The starting design is a nanobody (VHH) directed at a nucleotidyltransferase domain-containing protein from Phaeodactylibacter sp. It has no reliably predicted position on the target. All structures and binding outcomes here are computed, and none comes from an assay.

Target sequence: MTNRIESNPYLSTAQMSQIRTLCTQYRVASLHLFGSAVTGHFREDSDVDLLVRFQEMDILEYADNFFDFLDELRKVAKREVDLVIEKDLSNPLLIEEINANKALIYEQEDSKVVA

Starting nanobody: DVQLQASGGGSVQAGGSLRLSCVASQNISSEVIMGWYRQVPGSQRERVALIIKDETDLAGSVEGRFTISRDNAKNSIYLQMNNLKPEDSAVYYCRAPYKRGYWGQGTQVTVSS

Co-folded model of the target and the binder:
């Protein structure tokens, strides 16, 4: 059972649906909301903090995919998006905080298999 | 937040070379995707080059003429531009996936025929 978030004060149900469509298009494995939007300290001018893990792909294809996904996310969210790649996290205190306070937006059903 | 500053632009004759630099205000992991983009007035920004770890990708229009590289000790990426053509004239921007300022100020490259 996935505990997907359907909306929050700054991302409507419609925006969440659009974001999930983008996740499919850009071969996202999982996407979580974290930071102030989850902890209740979100301000009107706050960025949307997203934690992403992509499906396996060639590293150069991945680089193209990342920036295009980020650009599309900003269009849908209509605000600044901070898109953090899960494997790029190295600060153990930050990792622990994010994992304790993240909310699922999207998760691929069959995990690691690239179609 | 990380601030990005692009520099090294200027005027050069066709066939010439320039080297652009992009310095980040903080250490950048080699795991972070970075790139160069360019924009001619009235057009959308065009991706020129990407780098992640030791892998690079160049746009077809600059392949064989441009090289992207990174120096993590200096928190910098570079764009070496050789055999420049008038169509390479643009404002060049570096990009990283950090909050605010990820499109730092650009540096003008002008190639005269």
């Amino acid at each position: 059972m996935t505990n997907r978030i359907e909306s929050n004060p700054y991302l409507s149900t419609a925006q969440m649906s659009q974001i999930r469509t983008l996740c499919t298009q850009y071969r996202v494995a999982s996407l979580h909301l974290f930071g102030s939007a989850v902890t209740g300290h979100f301000r009107e001018d706050s960025d949307v903090d997203l934690l992403v893990r992509f499906q396996e792909m060639d590293i150069l294809e991945y680089a193209d995919n990342f920036f295009d996904f980020l650009d599309e996310l900003r269009k849908v969210a209509k605000r600044e998006v901070d898109l953090v790649i899960e494997k790029d996290l190295s600060n153990p205190l930050l990792i622990e905080e994010i994992n304790a306070n993240k909310a699922l937006i999207y998760e691929q059903e069959d995990s690691k298999v690239v179609a | 937040d990380v601030q990005l500053q692009a520099s090294g632009g200027g005027s050069v004759q066709a066939g010439g070379s320039l080297r652009l630099s992009c310095v980040a205000s903080q250490n950048i992991s080699s795991e972070v995707i970075m790139g160069w983009y360019r924009q001619v007035p009235g057009s959308q920004r065009e991706r020129v080059a990407l780098i992640i770890k030791d892998e690079t990708d160049l746009a077809g229009s600059v392949e064989g003429r441009f090289t992207i590289s990174r120096d993590n000790a200096k928190n910098s990426i570079y764009l070496q531009m050789n055999n420049l053509k008038p169509e390479d004239s643009a404002v060049y921007y570096c990009r990283a996936p950090y909050k605010r300022g990820y499109w730092g100020q650009g540096t003008q490259v002008t190639v005269s025929s």

Residues are numbered sequentially along each chain, without an antibody numbering scheme. Each round makes a substitution in the reference, the best design so far, and is judged against it.

## Round 1: E55W

E55W puts a large aromatic ring in place of an acidic side chain in the binder's CDR2, and the predicted effect is negative. Neither version settles on the target, so no contact can be blamed. The starting design remains the reference.

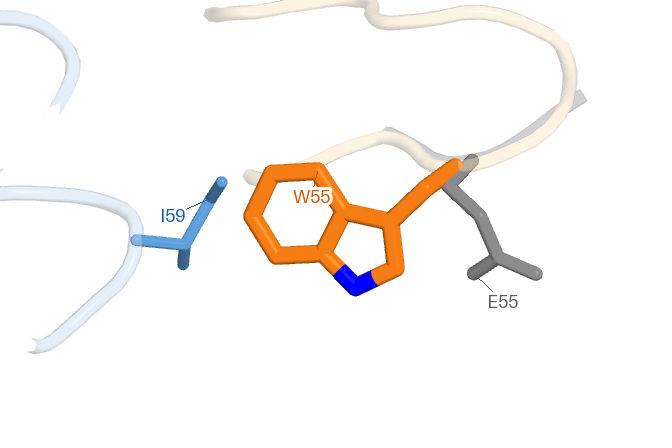
E55W near target I59, with the old binder overlaid on the new pose; in close-ups the old side chain is gray, the new one orange and target residues blue. Here and below, any dashes link polar atoms that lie close in one sampled model; the text counts only contacts that most of the models share.

## Round 2: I33V

I33V, in CDR1, leaves the prediction essentially unchanged. Valine keeps the branched, nonpolar character of isoleucine with one carbon fewer. The binder's placement stays uncertain, and the reference keeps I33.

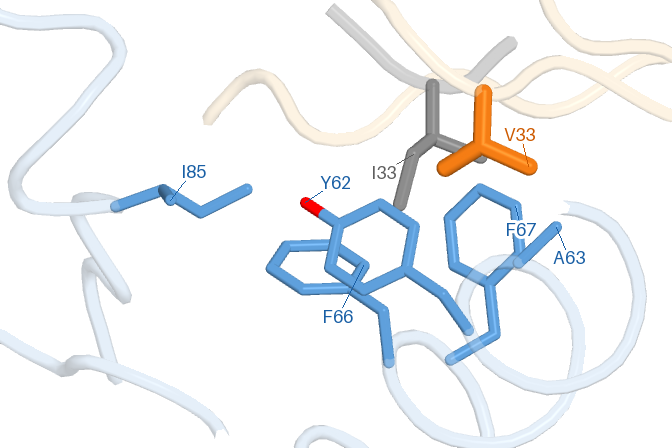
I33V with target Y62, A63, F66, F67 and I85.

## Round 3: L50I

With L50I in CDR2, the design is level with the reference by the score. The substitution only moves a branch point closer to the backbone, and no dependable binding arrangement emerges. L50 stays.

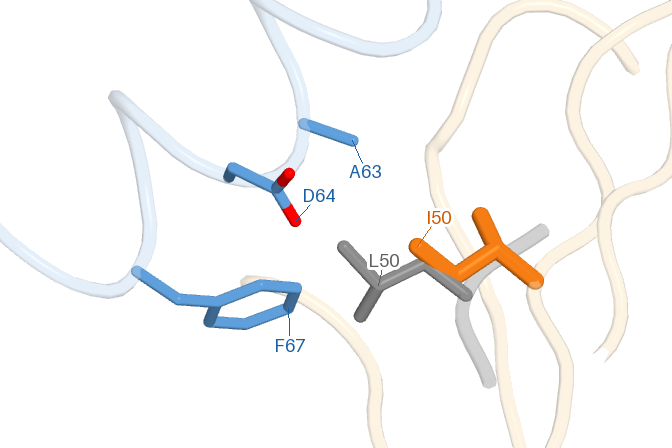
L50I with target A63, D64 and F67.

## Round 4: E55I

E55I returns to CDR2 and gives a predicted loss. Two quite different hydrophobic residues have now fared worse than glutamate, which may reflect a preference for polarity here. Without a trustworthy pose, contacts cannot confirm that.

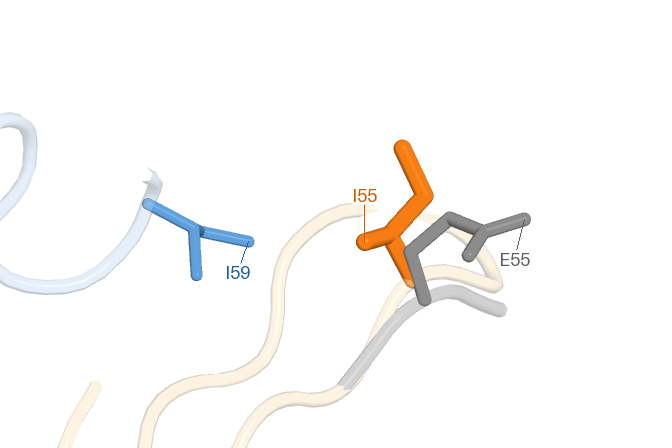
E55I near target I59, with the old binder overlaid on the new pose.

## Round 5: E31L

E31L replaces an acidic CDR1 residue with a nonpolar one, and the result is inferior by the score. The binder is poorly located both before and after, so the cause is unclear. E31 is retained.

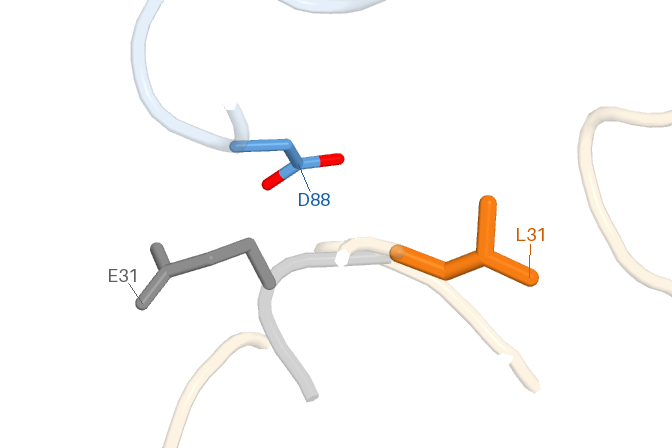
E31L near target D88, with the old binder overlaid on the new pose.

## Round 6: P97A

P97A, in CDR3, brings a large predicted gain. For the first time the binder takes up a defined position, with A97 resting against F66 and F67 on a target helix. Proline restricts the backbone and lacks an amide hydrogen, so removing it plausibly lets the loop adopt a shape that fits, while alanine's methyl group suits the aromatic surface. This design becomes the reference.

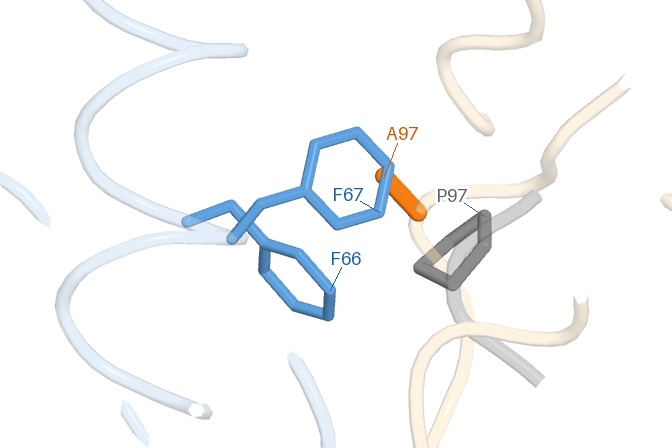
P97A with target F66 and F67, the old binder overlaid on the new pose.

## Round 7: L50R

L50R introduces a positive charge into CDR2, and the modelled interface deteriorates. The binder's L50 lies against target I59, L60 and A63. Arginine keeps only A63 and forms a salt bridge with target D64. Target L60 also loses the binder's R47, though it picks up D57. The new charge pair apparently cannot repay the lost nonpolar packing, so L50 stays.

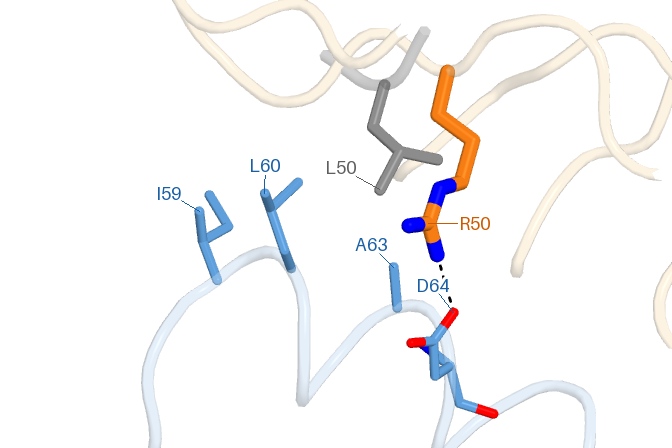
L50R with target I59, L60, A63 and D64.

## Round 8: A97L

Enlarging a CDR3 side chain with A97L has a negative predicted effect. Leucine retains target F66 and F67 and also reaches A63. Elsewhere, binder D57 meets target L60, while binder E55 comes away from target I59. The extra bulk may nudge the binder out of its preferred seat. With both proline and leucine behind alanine, the position seems to suit a small residue without a ring.

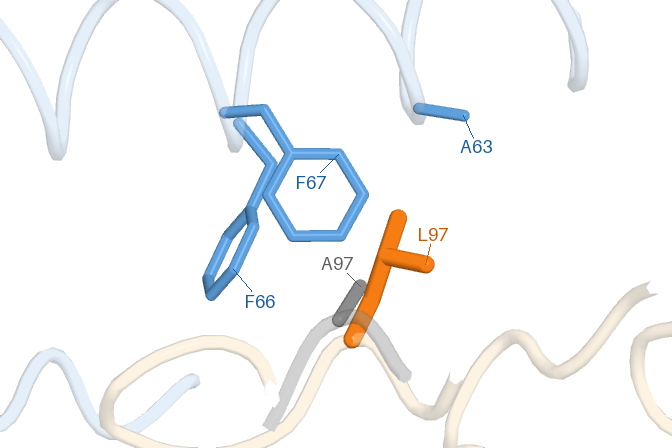
A97L with target A63, F66 and F67.

## Round 9: I33L

The modelled interface improves with I33L in CDR1. Isoleucine contacts target Y62 and A63, and leucine holds both while adding I59. The two residues are the same size, but leucine branches farther from the backbone, which probably lets it cover more of this hydrophobic helix face. I33L joins P97A in the reference.

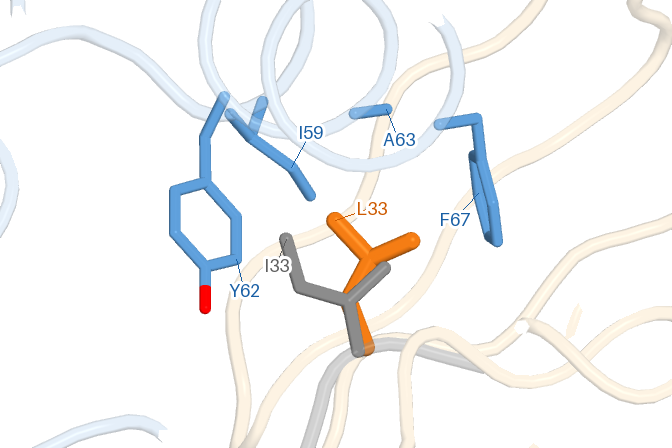
I33L with target I59, Y62, A63 and F67.

## Round 10: K99G

K99G removes a CDR3 side chain and produces a predicted loss. The binder's K99 lies against target D82 and makes a backbone-to-backbone hydrogen bond with L83, in a target strand. Glycine merely grazes D82, L83 and V84, and the binder shifts. Its L33 trades target I59 and Y62 for F66 and F67, its L50 gains F67, and its R47 leaves L60.

Glycine could in principle make the same backbone bond, so lost side-chain support and added flexibility are the likely causes. K99 is kept.

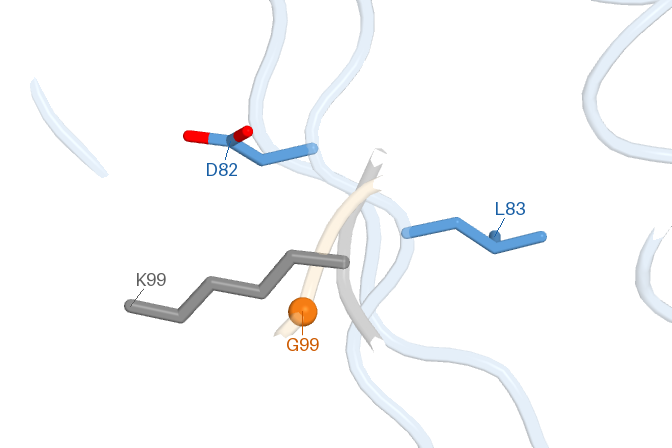
K99G with target D82 and L83.

## Round 11: R100W

R100W, also in CDR3, is far inferior by the score. The binder's R100 forms salt bridges with target D47 and D82, packs against D82, and hydrogen-bonds through its backbone to target R74. With tryptophan, the binder no longer has a reliable pose. A bulky, uncharged ring is probably a poor match for this highly charged patch.

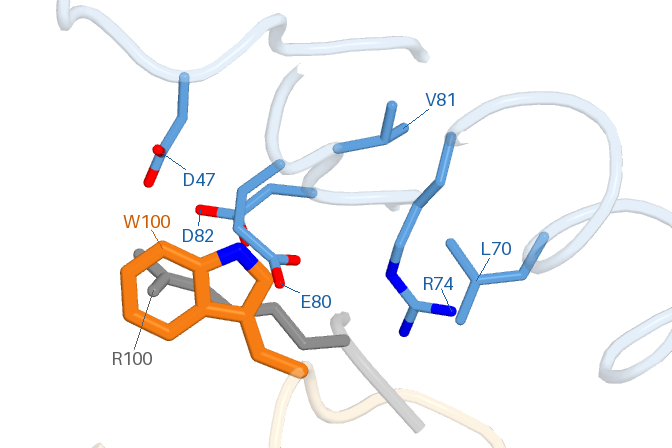
R100W overlaid on the earlier design's pose, with target D47, L70, R74, E80, V81 and D82.

## Round 12: T56P

T56P in CDR2 makes no appreciable predicted difference. Threonine only brushes target I59, and proline has no consistent target contact, while the binder's neighboring D57 comes to rest on I59. Position 56 appears peripheral enough to tolerate a stiffer backbone. The reference keeps T56.

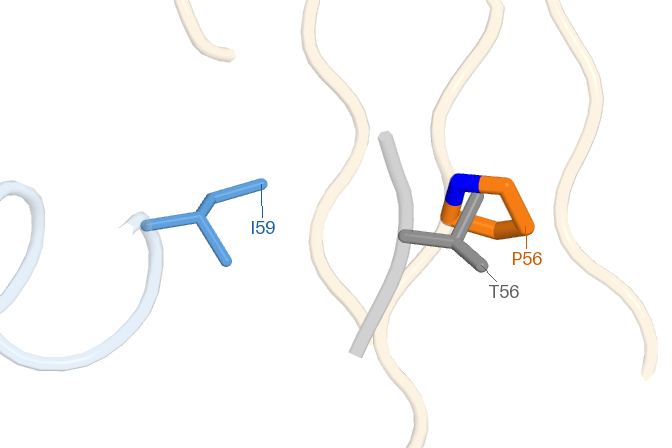
T56P with target I59.

## Round 13: A96H

For A96H, in CDR3, the predicted effect is negative. Alanine and histidine both make only marginal contact with target F67, so the interface contacts do not explain the decline. The polar ring may sit awkwardly within the binder itself. The substitution is dropped.

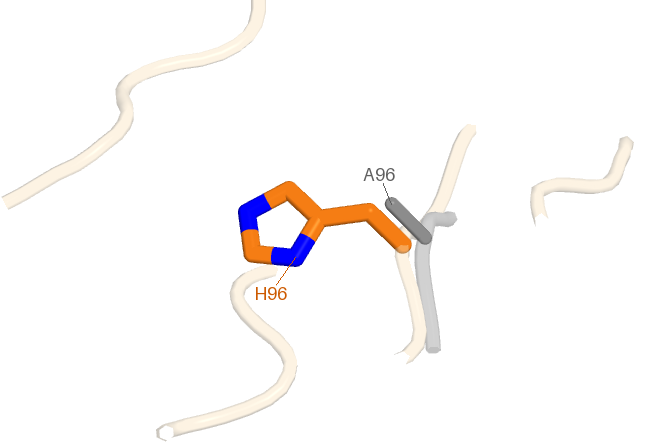
A96H, with no target residue close enough to be drawn.

## Round 14: R100Q

R100Q takes the charge off this CDR3 position, and the design is about equal to the reference by the score. The salt bridges to target D47 and D82 disappear, but glutamine keeps the backbone hydrogen bond to target R74 and lies against E80 and D82. Positive charge therefore seems dispensable when a flexible, polar side chain takes its place. With no gain, R100 stays.

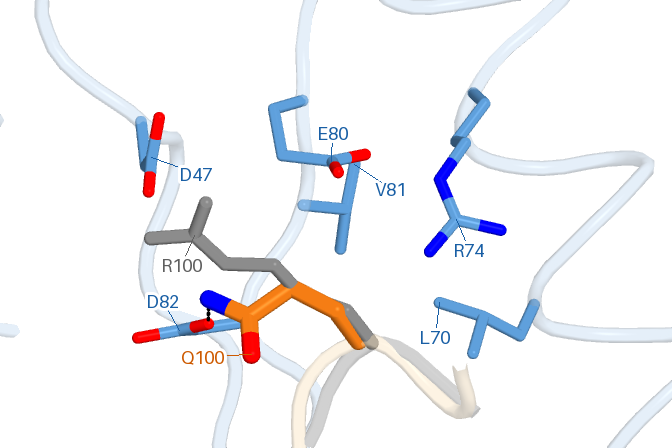
R100Q with target D47, L70, R74, E80, V81 and D82.

## Round 15: G101T

G101T adds a branched side chain in CDR3, and the modelled interface deteriorates sharply. Glycine lightly skims target F66, F67, L70 and R74. Threonine packs against F67 and L70, and the binder's L33 also gains F67, but binder R100 loses its backbone hydrogen bond to target R74. Glycine probably lets the loop lie close to the helix in a conformation that threonine disturbs. The added contacts do not compensate, and G101 remains.

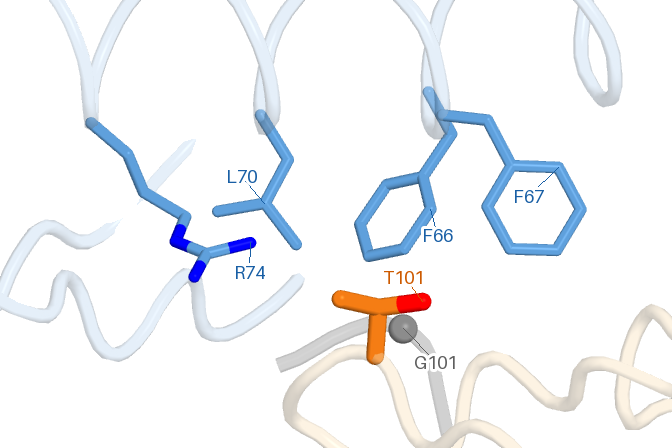
G101T with target F66, F67, L70 and R74.

## Round 16: R100L

A large predicted loss follows R100L in CDR3. Arginine's links to target D47, D82 and R74 give way to an uncertain placement of the whole binder. Leucine is much smaller than tryptophan yet also fares badly, whereas neutral glutamine is tolerated. That pattern points to polarity, more than size or charge, as the need at this position.

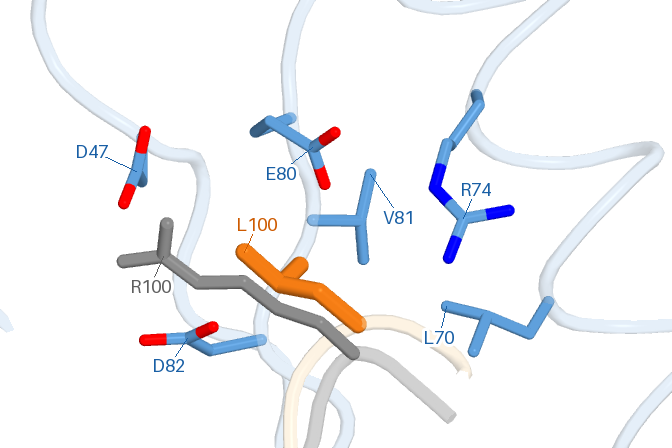
R100L overlaid on the earlier design's pose, with target D47, L70, R74, E80, V81 and D82.

## Round 17: E31K

E31K reverses a charge in CDR1, and the predicted effect is neutral. Glutamate sits at the fringe of target D88, and lysine at the fringe of K87 and D88. Such loose contact may explain why the sign of the charge matters little. Leucine did worse here, though in a design without a settled pose. E31 stays.

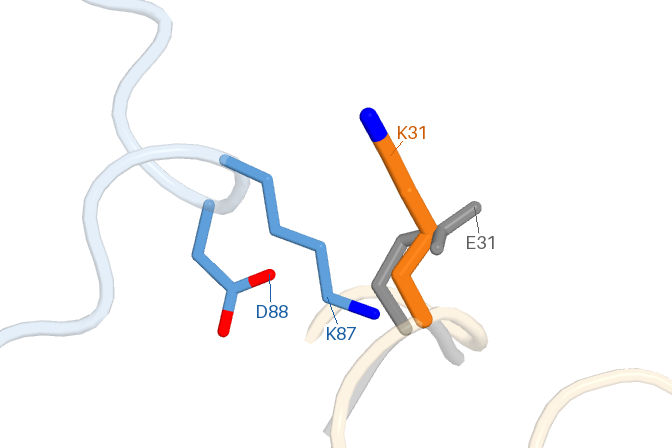
E31K with target K87 and D88.

## Round 18: A96M

With A96M in CDR3, the design is superior by the score. Like alanine, methionine makes only glancing contact with target F67, so direct packing does not account for the gain. A flexible, nonpolar side chain may support the loop from within the binder in a way that neither small alanine nor polar histidine can. A96M is carried into the reference.

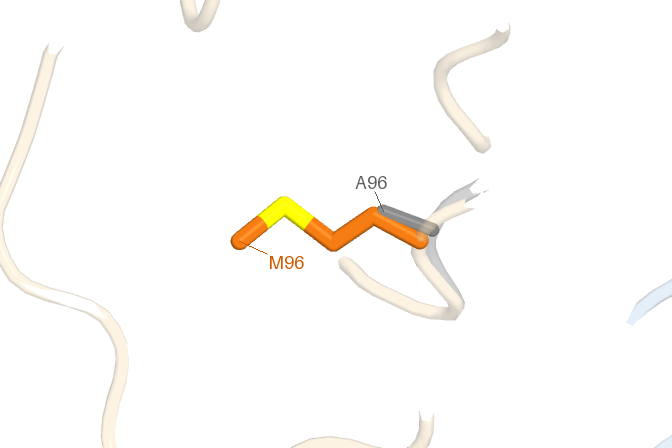
A96M, with no target residue close enough to be drawn.

## Round 19: Y98P

Y98P places a proline in CDR3, and the predicted effect is strongly negative. Tyrosine has only faint contact with target F66, L83 and D88, yet the variant loses its defined pose. As at position 97, proline probably forces an unsuitable backbone shape, here right beside the binder's K99 and its hydrogen bond to the target strand. Loss of the aromatic ring may also contribute. Y98 is retained.

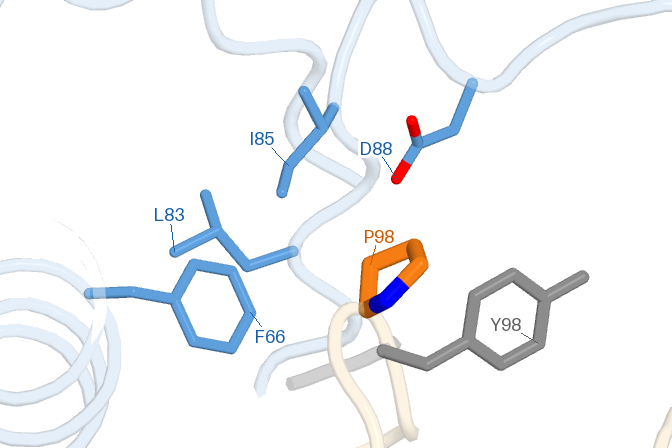
Y98P overlaid on the earlier design's pose, with target F66, L83, I85 and D88.

## The resulting design

The best design is the one from round 18, carrying I33L, A96M and P97A. It is far superior to the start by the score, and its predicted interface is moderately confident.

Final nanobody: DVQLQASGGGSVQAGGSLRLSCVASQNISSEVLMGWYRQVPGSQRERVALIIKDETDLAGSVEGRFTISRDNAKNSIYLQMNNLKPEDSAVYYCRMAYKRGYWGQGTQVTVSS

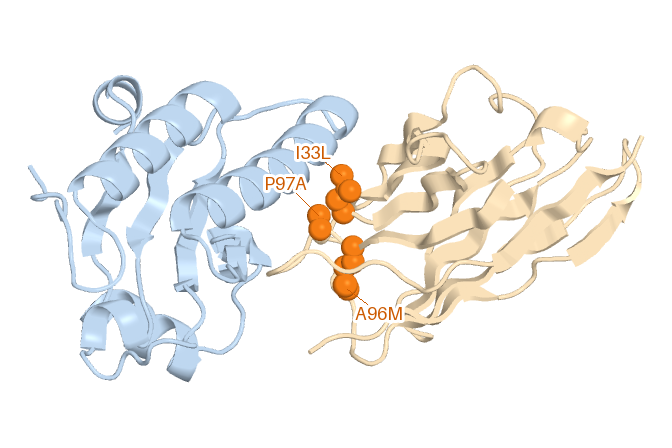
The whole final complex, with the target pale blue, the binder pale orange and side chains that differ from the start as orange spheres.

## What the target favors

The predictions favor nonpolar cover for the target's helical face, from I59 to F67. The binder's L33 covers I59, Y62 and A63, and its L50 covers I59, L60 and A63. Binder I52, E55 and D57 gather around target I59, while framework R47 lies on L60 and forms a salt bridge with D64. Target F66 and F67 are met by a small alanine at binder position 97, with R95 also against F67.

The neighboring strand and acidic patch favor polar partners and backbone hydrogen bonds. Binder K99 rests on target D82 and bonds to the backbone of L83. Binder R100 engages target D47, D82 and R74, and glutamine serves about as well. Within CDR3, the predictions also prefer methionine at 96 and glycine at 101, although neither has much direct contact.

The changes to avoid, by these predictions, are proline at binder positions 97 or 98, glycine at 99, hydrophobic residues at 100, added bulk at 97 or 101, histidine at 96 and arginine at 50. Hydrophobic replacements at 31 and 55 are also disfavored, on weaker evidence. Extra contacts tend not to pay when they disturb the hydrophobic packing or the backbone bonds of CDR3.